# An antibody Fv against ferrous iron transport protein A

The target was ferrous iron transport protein A from Actinomycetes.

Target sequence: MSVPPPTRGGGPALHGPAPAEPFPADFLRAAEPGTRVVARHRVPGGFTDALGYLRWCDGTMCEIETRRGPVTVPLANVVAAKRVPEPPPRRAR

Starting Fv: VH: EVQLVESGGGLVQPGGSLRLSCAASGFTLSKYSFDWVRQAPGKGLEWVADVNPDSGRIIYNQRFKGRFTLSVDRSKNTLYLQMNSLRAEDTAVYYCARGPTYNSRENYWGQGTLVTVSS VL: DIQMTQSPSSLSASVGDRVTITCKASQDVVYMYAWYQQKPGKAPKLLIYSGDLSVTGVPSRFSGSGSGTDFTLTISSLQPEDFATYYCQQSLDDPYTFGQGTKVEIK

Folding the sequences together gives this model.
């Protein structure tokens, strides 16, 4: 079992804390719009995550509707991605 | 210098209302998301709400059943938390915080403002 | 709501010790969790978010690990300024619930 790389400060070996899709860009290209996903991607100074609903993917870019609004991510910057569970139903009426 | 300053706390009777402010300086609100977090005396942290002033999206902890309302005044660079129908269990220090963003791994908190709900 | 349960509730440790704090979520939160530090009379501060992403300025001795339901904050070599209360939080689904806290004290 290999030791996960350090994840502090967005170093170049950062891949996310747990196993994700082995080919995250291909996973995002193949996922249906409306799939809930999380994508870790490179940004200046390190990495960050986009968590939300995949809106579209055009082979080089994707857009994820996050709680903070839509985020467009170049697939070349994606280092990890995974389908995530749907939230529970909100509340009974 | 980035600063968040909460104000508007104080003593209020049960059933009363207060409006808390979170005044931002050193940056404009539009690029960031913000959280309100509260802490009852001697207790742990409780998430209250999240706002993105640019998109206008607000998410509330439903425990408060619509008693709390966030708003944003971009001209004053200030967030507001309107709290109505206050109860004794709402007694807490209320913090606002600026969370990490798409481009920033920085986190800033205000000093908090104490709300006491007591007869 | 997703419940977050920390263990231990408190621990005593010496400067230089490796300290591990565990958080368990009542459901799969993937790696959408965060760790906060709070000293008495002060606001909390975020250390780690999204599992293992460090906030700017957080010392490298702090690290997050785990996914799914079991998560760990590790302080590799405890320093005098690290005696505080630590909270986990899940950030997958609202309400974004916190654990009950772990107080780290001088032995």
């Amino acid at each position: 079992m290999s030791v996960p790389p350090p994840t502090r400060g967005g170093g170049p070996a950062l891949h996310g804390p747990a196993p994700a899709e082995p080919f995250p860009a291909d996973f995002l290209r193949a996922a249906e719009p409306g799939t809930r996903v999380v994508a870790r991607h490179r940004v200046p100074g390190g990495f960050t995550d986009a968590l939300g609903y995949l809106r579209w993917c055009d082979g080089t870019m994707c857009e994820i509707e996050t709680r903070r609004g839509p985020v467009t991510v170049p697939l070349a910057n994606v280092v990890a991605a995974k389908r995530v569970p749907e939230p529970p139903p909100r509340r009974a009426r | 210098e980035v600063q968040l300053v909460e104000s508007g706390g104080g003593l209020v009777q049960p059933g009363g209302s207060l409006r808390l402010s979170c005044a931002a300086s050193g940056f404009t609100l539009s690029k960031y998301s913000f959280d309100w977090v509260r802490q009852a005396p001697g207790k742990g942290l409780e998430w209250v709400a999240d706002v993105n002033p640019d998109s206008g999206r607000i998410i509330y902890n439903q425990r408060f059943k619509g008693r709390f309302t966030l708003s944003v005044d971009r001209s004053k660079n200030t967030l507001y938390l309107q709290m109505n129908s206050l109860r004794a269990e709402d007694t807490a220090v209320y913090y606002c915080a600026r969370g990490p963003t798409y481009n920033s791994r920085e986190n800033y908190w205000g000093q908090g403002t104490l709300v006491t709900v007591s007869s | 709501d997703i419940q977050m349960t920390q263990s231990p509730s408190s621990l005593s440790a010496s400067v230089g010790d490796r300290v591990t704090i565990t958080c368990k979520a009542s459901q799969d939160v993937v790696y959408m969790y965060a760790w906060y530090q709070q000293k008495p009379g002060k606001a909390p501060k975020l250390l780690i978010y999204s599992g293992d992403l460090s906030v700017t300025g957080v010392p490298s001795r702090f690290s997050g690990s785990g996914s799914g339901t079991d998560f760990t904050l590790t302080i590799s070599s405890l320093q005098p300024e690290d005696f505080a209360t630590y909270y986990c939080q899940q950030s997958l689904d609202d309400p974004y619930t916190f654990g009950q806290g772990t107080k780290v004290e001088i032995k």

The site comprised strands bearing Arg36, Val38, Arg40 and Asp49, and loops bearing Val43, Arg67 and Arg68. Target residues carry no prefix, H: and L: mark the binder's heavy and light chains, and numbering is sequential along each chain. All structures and binding outcomes were computed, not measured. Each candidate was built from the best design so far, the incumbent, and compared with it.

## CDR-L2 and its neighbours

The first candidate changed H:Arg105 to Gln and L:Ser50 to Glu. The arginine had hydrogen-bonded to the Gly45 backbone, the serine to Asp49 and, through its backbone, Arg40. When these changes were introduced, predicted binding weakened greatly. No reliable pose emerged; glutamate may have repelled Asp49.

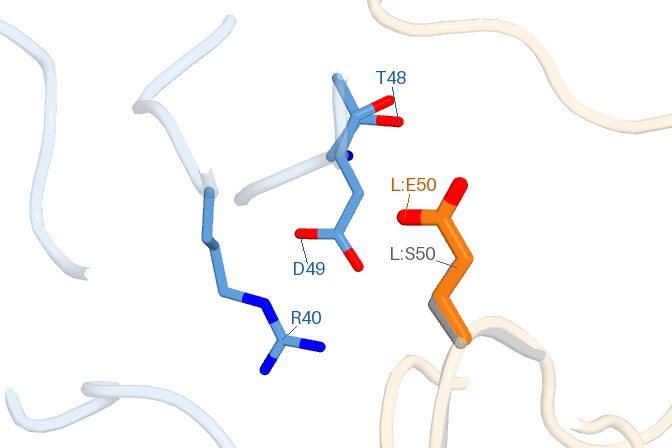
L:Ser50 to Glu is overlaid near Arg40, Thr48 and Asp49, with old side chains gray, new ones orange and target residues blue. Only one of the repeated predictions is pictured each time, with dashes for its possible hydrogen bonds; the text goes by what most predictions agree on, which may be fewer bonds.

Next came H:Asn52 to Ala and L:Ser54 to Asn. The asparagine had rested against Arg68 and bonded to its backbone; the serine had no steady partner. The pair was predicted to be neutral for binding. Neither new residue held a contact, but the shifted pose reached Met1 and Ser2, perhaps compensating.

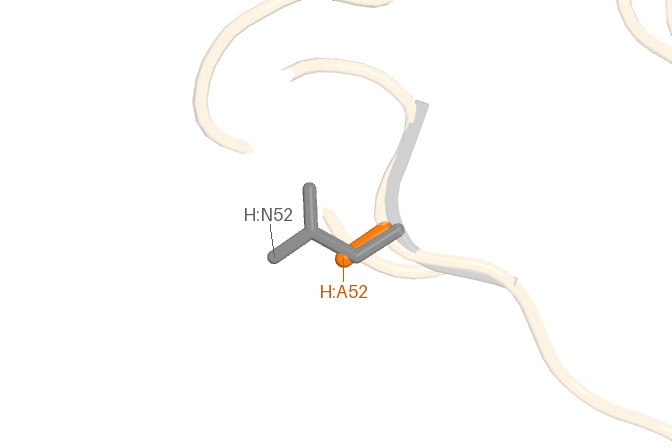
H:Asn52 to Ala is shown in the new pose.

Three adjacent changes followed: L:Asp52 to Gly, L:Leu53 to Arg and L:Ser54 to Phe. The aspartate had formed a salt bridge with Arg40, and the leucine had lain against Arg40, Phe47 and Thr48. Predicted affinity declined, and the pose was uncertain. Exchanging negative charge for positive beside Arg40 was a plausible cause.

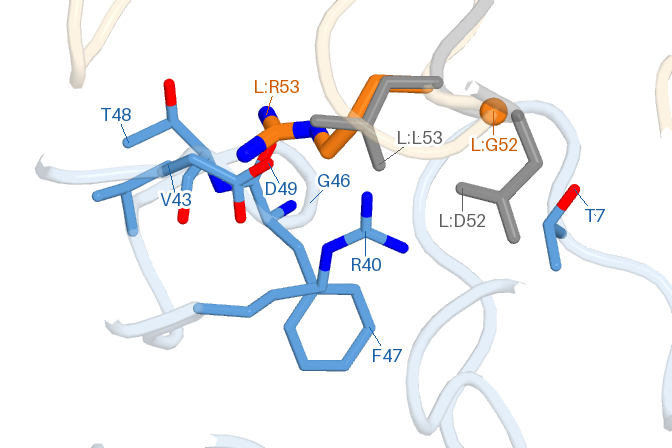
L:Leu53 to Arg and L:Asp52 to Gly are overlaid near Arg40, Phe47 and Thr48.

L:Asp52 to Gly was then paired with L:Ser91 to Tyr, replacing a serine that grazed Leu51. Compared with the incumbent, this candidate showed a loss of predicted affinity and no dependable pose. Both candidates lacking the aspartate had suffered, suggesting that its salt bridge mattered.

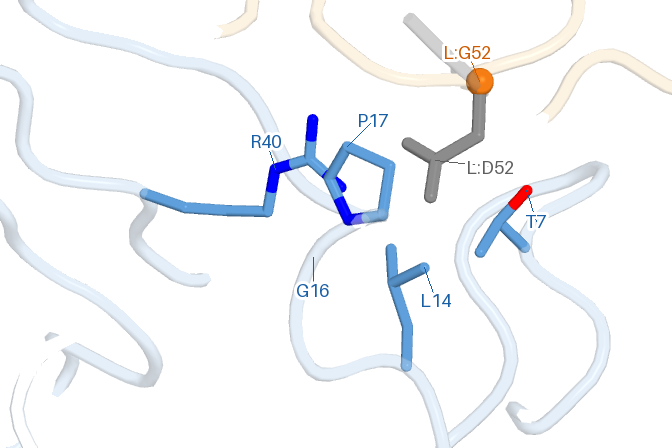
L:Asp52 to Gly is overlaid near Gly16, Pro17 and Arg40.

Another candidate combined H:Tyr102 to Trp, L:Tyr49 to Phe and L:Ser91 to Ile. H:Tyr102 had contacted His41, Val43 and Val71, while L:Tyr49 brushed Phe47 and Thr48, and L:Ser91 brushed Leu51. In silico, binding looked about the same. In a shifted pose, tryptophan met Val43 and Thr48, while L:Leu53 left Phe47 and Thr48; gains and losses may have cancelled.

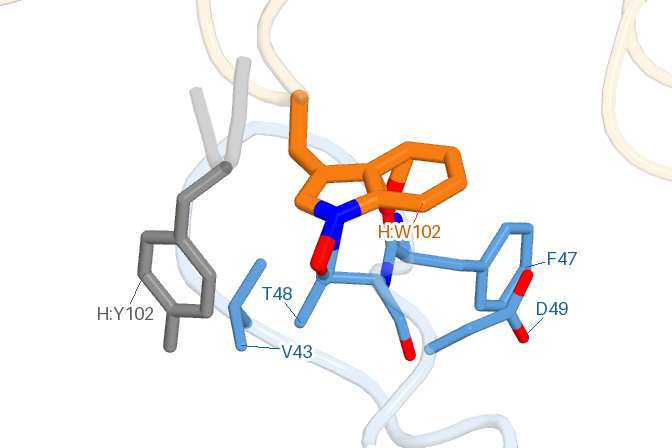
H:Tyr102 to Trp is shown in the new pose near Val43, Phe47 and Thr48.

## The strand face and the Arg67–Arg68 loop

L:Tyr31, which lay against Pro17, Val38 and Asp49, was changed to Phe, alongside L:Ser50 to Thr at the Asp49 hydrogen bond. These changes sharply weakened predicted binding and left the pose unresolved. The missing tyrosine hydroxyl or crowding by threonine's methyl group could have been responsible.

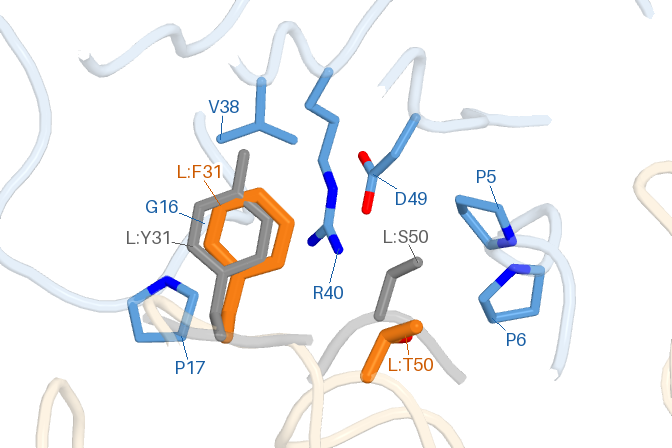
L:Tyr31 to Phe and L:Ser50 to Thr are shown near Val38, Arg40 and Asp49.

L:Tyr31 to Thr was tried with L:Leu92 to Val. The leucine had touched Arg36 and Leu51, its backbone hydrogen-bonding to Arg36. With these changes, modelled binding weakened and no trustworthy pose appeared. The shorter side chains may have covered the strands less well.

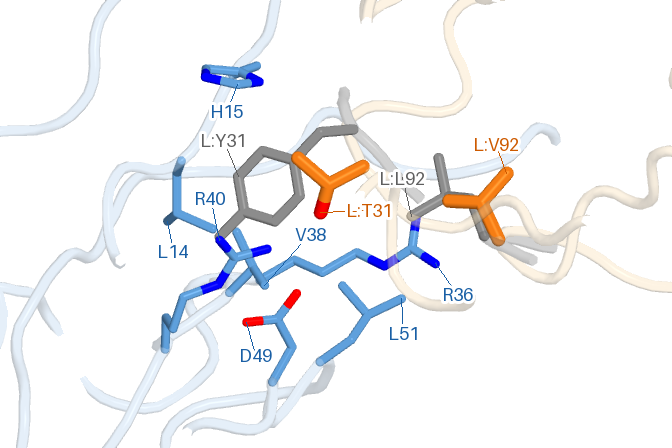
L:Tyr31 to Thr and L:Leu92 to Val are shown near Arg36, Val38 and Leu51.

H:Gly99 to Glu, at a position without steady contacts, accompanied L:Leu92 to Gln beside Arg36 and Leu51. The pair was predicted to be favorable for binding and was carried forward. Glutamate formed a salt bridge with Arg68, while glutamine kept the backbone bond and touched Val84. The pose shifted, and L:Asp94 paired with Arg67. Better charge matching probably helped, although neither change was tested alone.

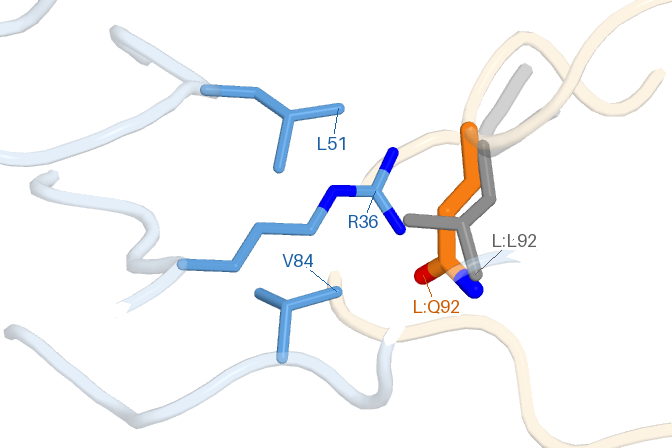
L:Leu92 to Gln is shown with Arg36, Leu51 and Val84.

The next changes were L:Tyr31 to Arg and L:Tyr96 to Trp. The first tyrosine now touched Pro17 and Val38; the second lay against Arg67 and hydrogen-bonded to it. Predicted affinity fell far below the incumbent's, with no settled pose. Arginine may have been repelled by Arg40, and tryptophan lacked tyrosine's hydroxyl.

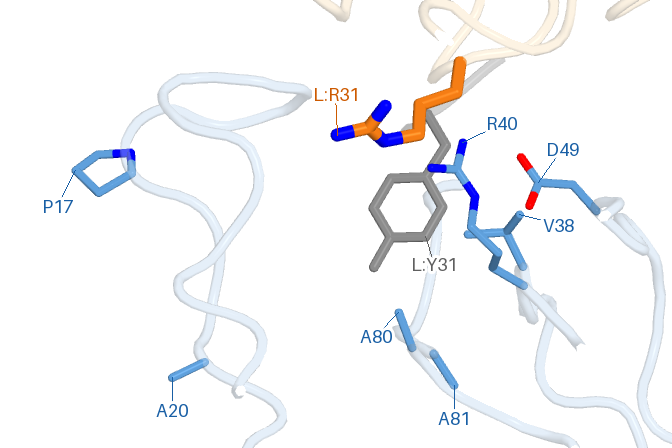
L:Tyr31 to Arg is shown near Pro17, Val38 and Arg40.

L:Tyr31 to Arg was also combined with H:Ser33 to Ala, at a contact with Arg68. Relative to the incumbent, this candidate showed a large loss of predicted affinity. Its pose was unreliable, and suspicion fell on the arginine shared with the preceding candidate.

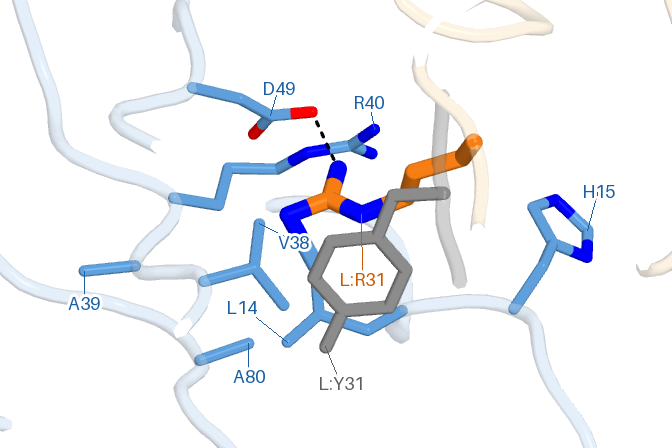
L:Tyr31 to Arg is shown near Val38, Arg40 and Asp49.

L:Val30 to Gly, L:Tyr31 to His and L:Gln92 to Phe came together. The original residues had collectively covered Pro17, Val38, Lys82 and Val84, and bonded to Arg36. In silico, binding looked much poorer, without a credible pose. Removing valine and shrinking the neighbouring ring may have stripped away nonpolar contact.

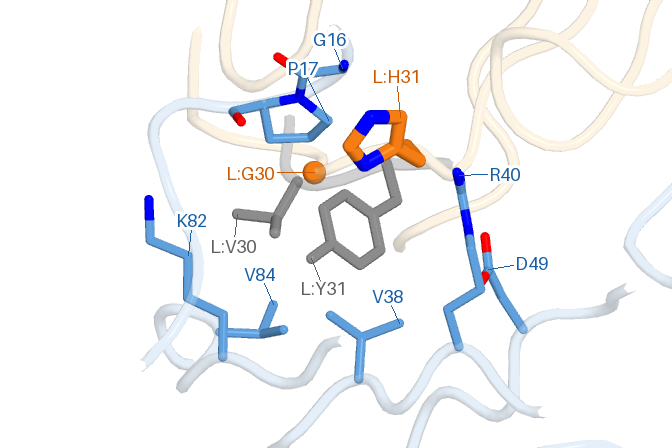
L:Tyr31 to His and L:Val30 to Gly are overlaid near Val38, Lys82 and Val84.

## The heavy-chain loops

H:Ser33 to Ala returned with H:Pro100 to Leu and H:Tyr102 to Thr. Serine had touched Arg68, proline nothing steadily, and tyrosine Val43 and Pro44. The combination strengthened predicted binding and became the incumbent. In a shifted pose, alanine retained Arg68, threonine retained Val43, and leucine grazed Pro4. These contacts did not explain the gain, but alanine's acceptance further implicated L:Tyr31 to Arg in the earlier loss.

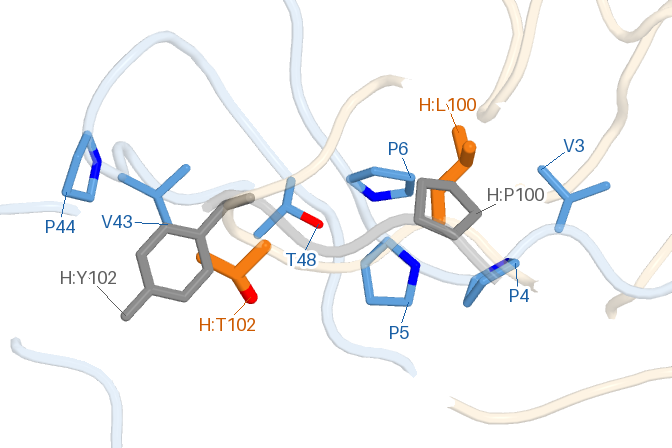
H:Tyr102 to Thr and H:Pro100 to Leu are shown near Pro4, Val43 and Pro44.

The following candidate carried H:Asn52 to Pro, H:Ile59 to Val and H:Arg105 to Trp. These residues had, respectively, skimmed Arg68, leaned against Arg67 and bonded to the Gly45 backbone. When the changes were introduced, predicted binding dropped steeply and the pose became uncertain. Proline may have distorted CDR-H2, or tryptophan may have failed to replace arginine's long-reaching hydrogen bond.

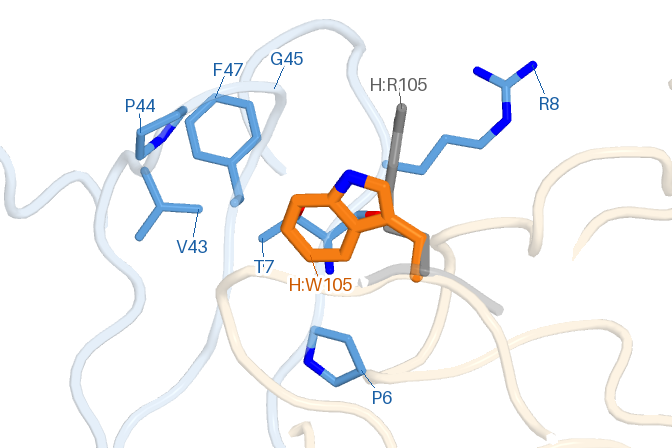
H:Arg105 to Trp is overlaid near Pro44, Gly45 and Phe47.

## Around Asp49 and Val43

L:Ser50 to Gly replaced the partner of Asp49 and Arg40, while L:Ser54 to Leu altered a position without steady contacts. The pair was favorable for predicted binding and was retained. Glycine lost the Asp49 bond but kept the backbone bond to Arg40; leucine found no partner. The pose shifted, bringing L:Tyr31 against Ala18. Together with the glutamate and threonine results, this suggested limited room at L:50.

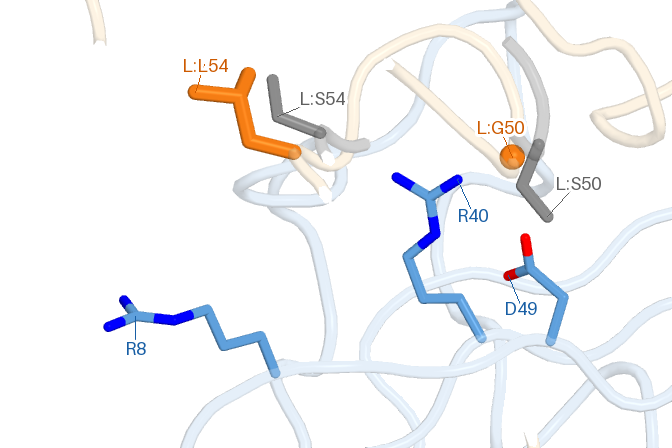
L:Ser50 to Gly and L:Ser54 to Leu are shown with Arg8, Arg40 and Asp49.

L:Tyr31 to Arg and L:Tyr96 to Trp were tried again. L:Tyr31 now spanned Pro17, Ala18, Val38, Asp49 and Ala80, and L:Tyr96 still held Arg67. Predicted affinity declined steeply, with no reliable pose. As before, arginine probably suited this largely nonpolar patch poorly.

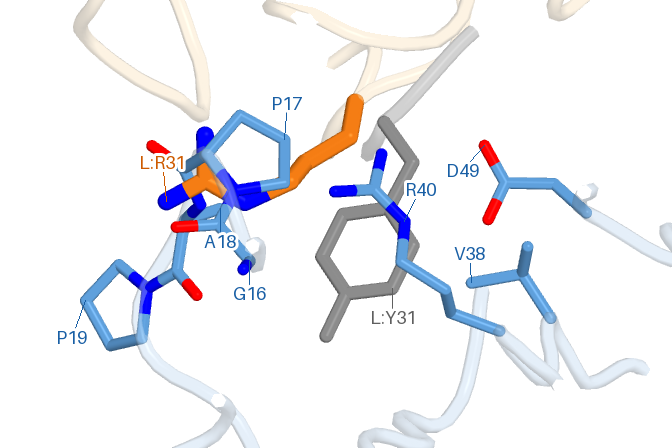
L:Tyr31 to Arg is overlaid near Pro17, Ala18 and Val38.

H:Arg57 to Trp was paired with H:Thr102 to Ile. Arginine had grazed Thr66 and Arg67, and threonine had touched Val43. Compared with the incumbent, the candidate showed a loss of predicted affinity. Isoleucine kept Val43 and tryptophan only brushed Arg67 and Arg68, while H:Asn52 lost its bond to the Arg68 backbone, perhaps displaced by the bulky ring.

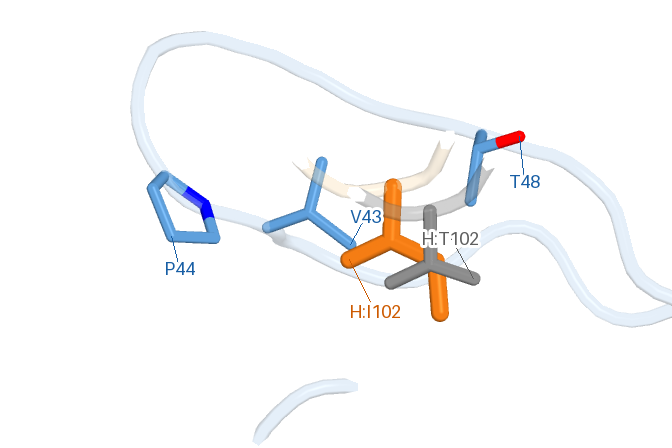
H:Thr102 to Ile is shown near Val43, Pro44 and Thr48.

## The complete interface

The best design carried H:Ala33, H:Glu99, H:Leu100, H:Thr102, L:Gly50, L:Leu54 and L:Gln92. It was predicted to bind far better than the starting Fv, with a confidently modelled interface.

Final Fv: VH: EVQLVESGGGLVQPGGSLRLSCAASGFTLSKYAFDWVRQAPGKGLEWVADVNPDSGRIIYNQRFKGRFTLSVDRSKNTLYLQMNSLRAEDTAVYYCARELTTNSRENYWGQGTLVTVSS VL: DIQMTQSPSSLSASVGDRVTITCKASQDVVYMYAWYQQKPGKAPKLLIYGGDLLVTGVPSRFSGSGSGTDFTLTISSLQPEDFATYYCQQSQDDPYTFGQGTKVEIK

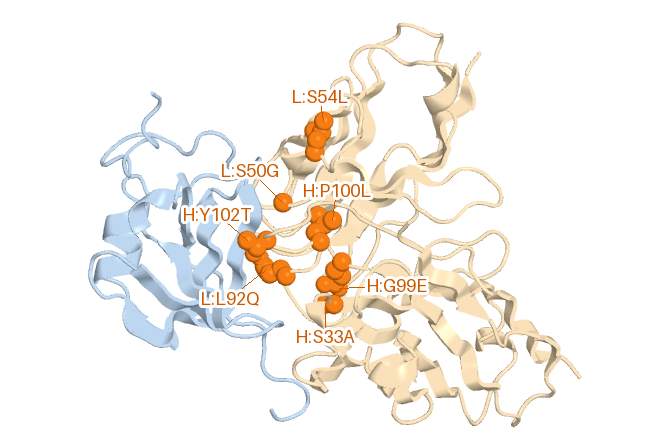
The final complex shows the target in pale blue, the binder in pale orange and changed side chains as orange spheres.

The predictions favored acidic side chains facing the target's arginines: L:Asp93 at Arg36, L:Asp52 at Arg40, H:Asp50 and L:Asp94 at Arg67, and H:Glu99 at Arg68. They also favored nonpolar cover from L:Val30 and L:Tyr31 over Val38 and from L:Leu53 at Phe47, with hydrogen bonds from L:Tyr96 to Arg67 and H:Arg105 to the Pro44–Gly45 backbone. Glycine suited L:50, glutamine suited L:92, and threonine sufficed at H:102 against Val43.

The predictions argued against replacing L:Tyr31 or H:Arg105, removing the L:Asp52 charge, enlarging L:50, or adding positive charge near Arg40. Because changes always came in combination, each positional preference remained an inference.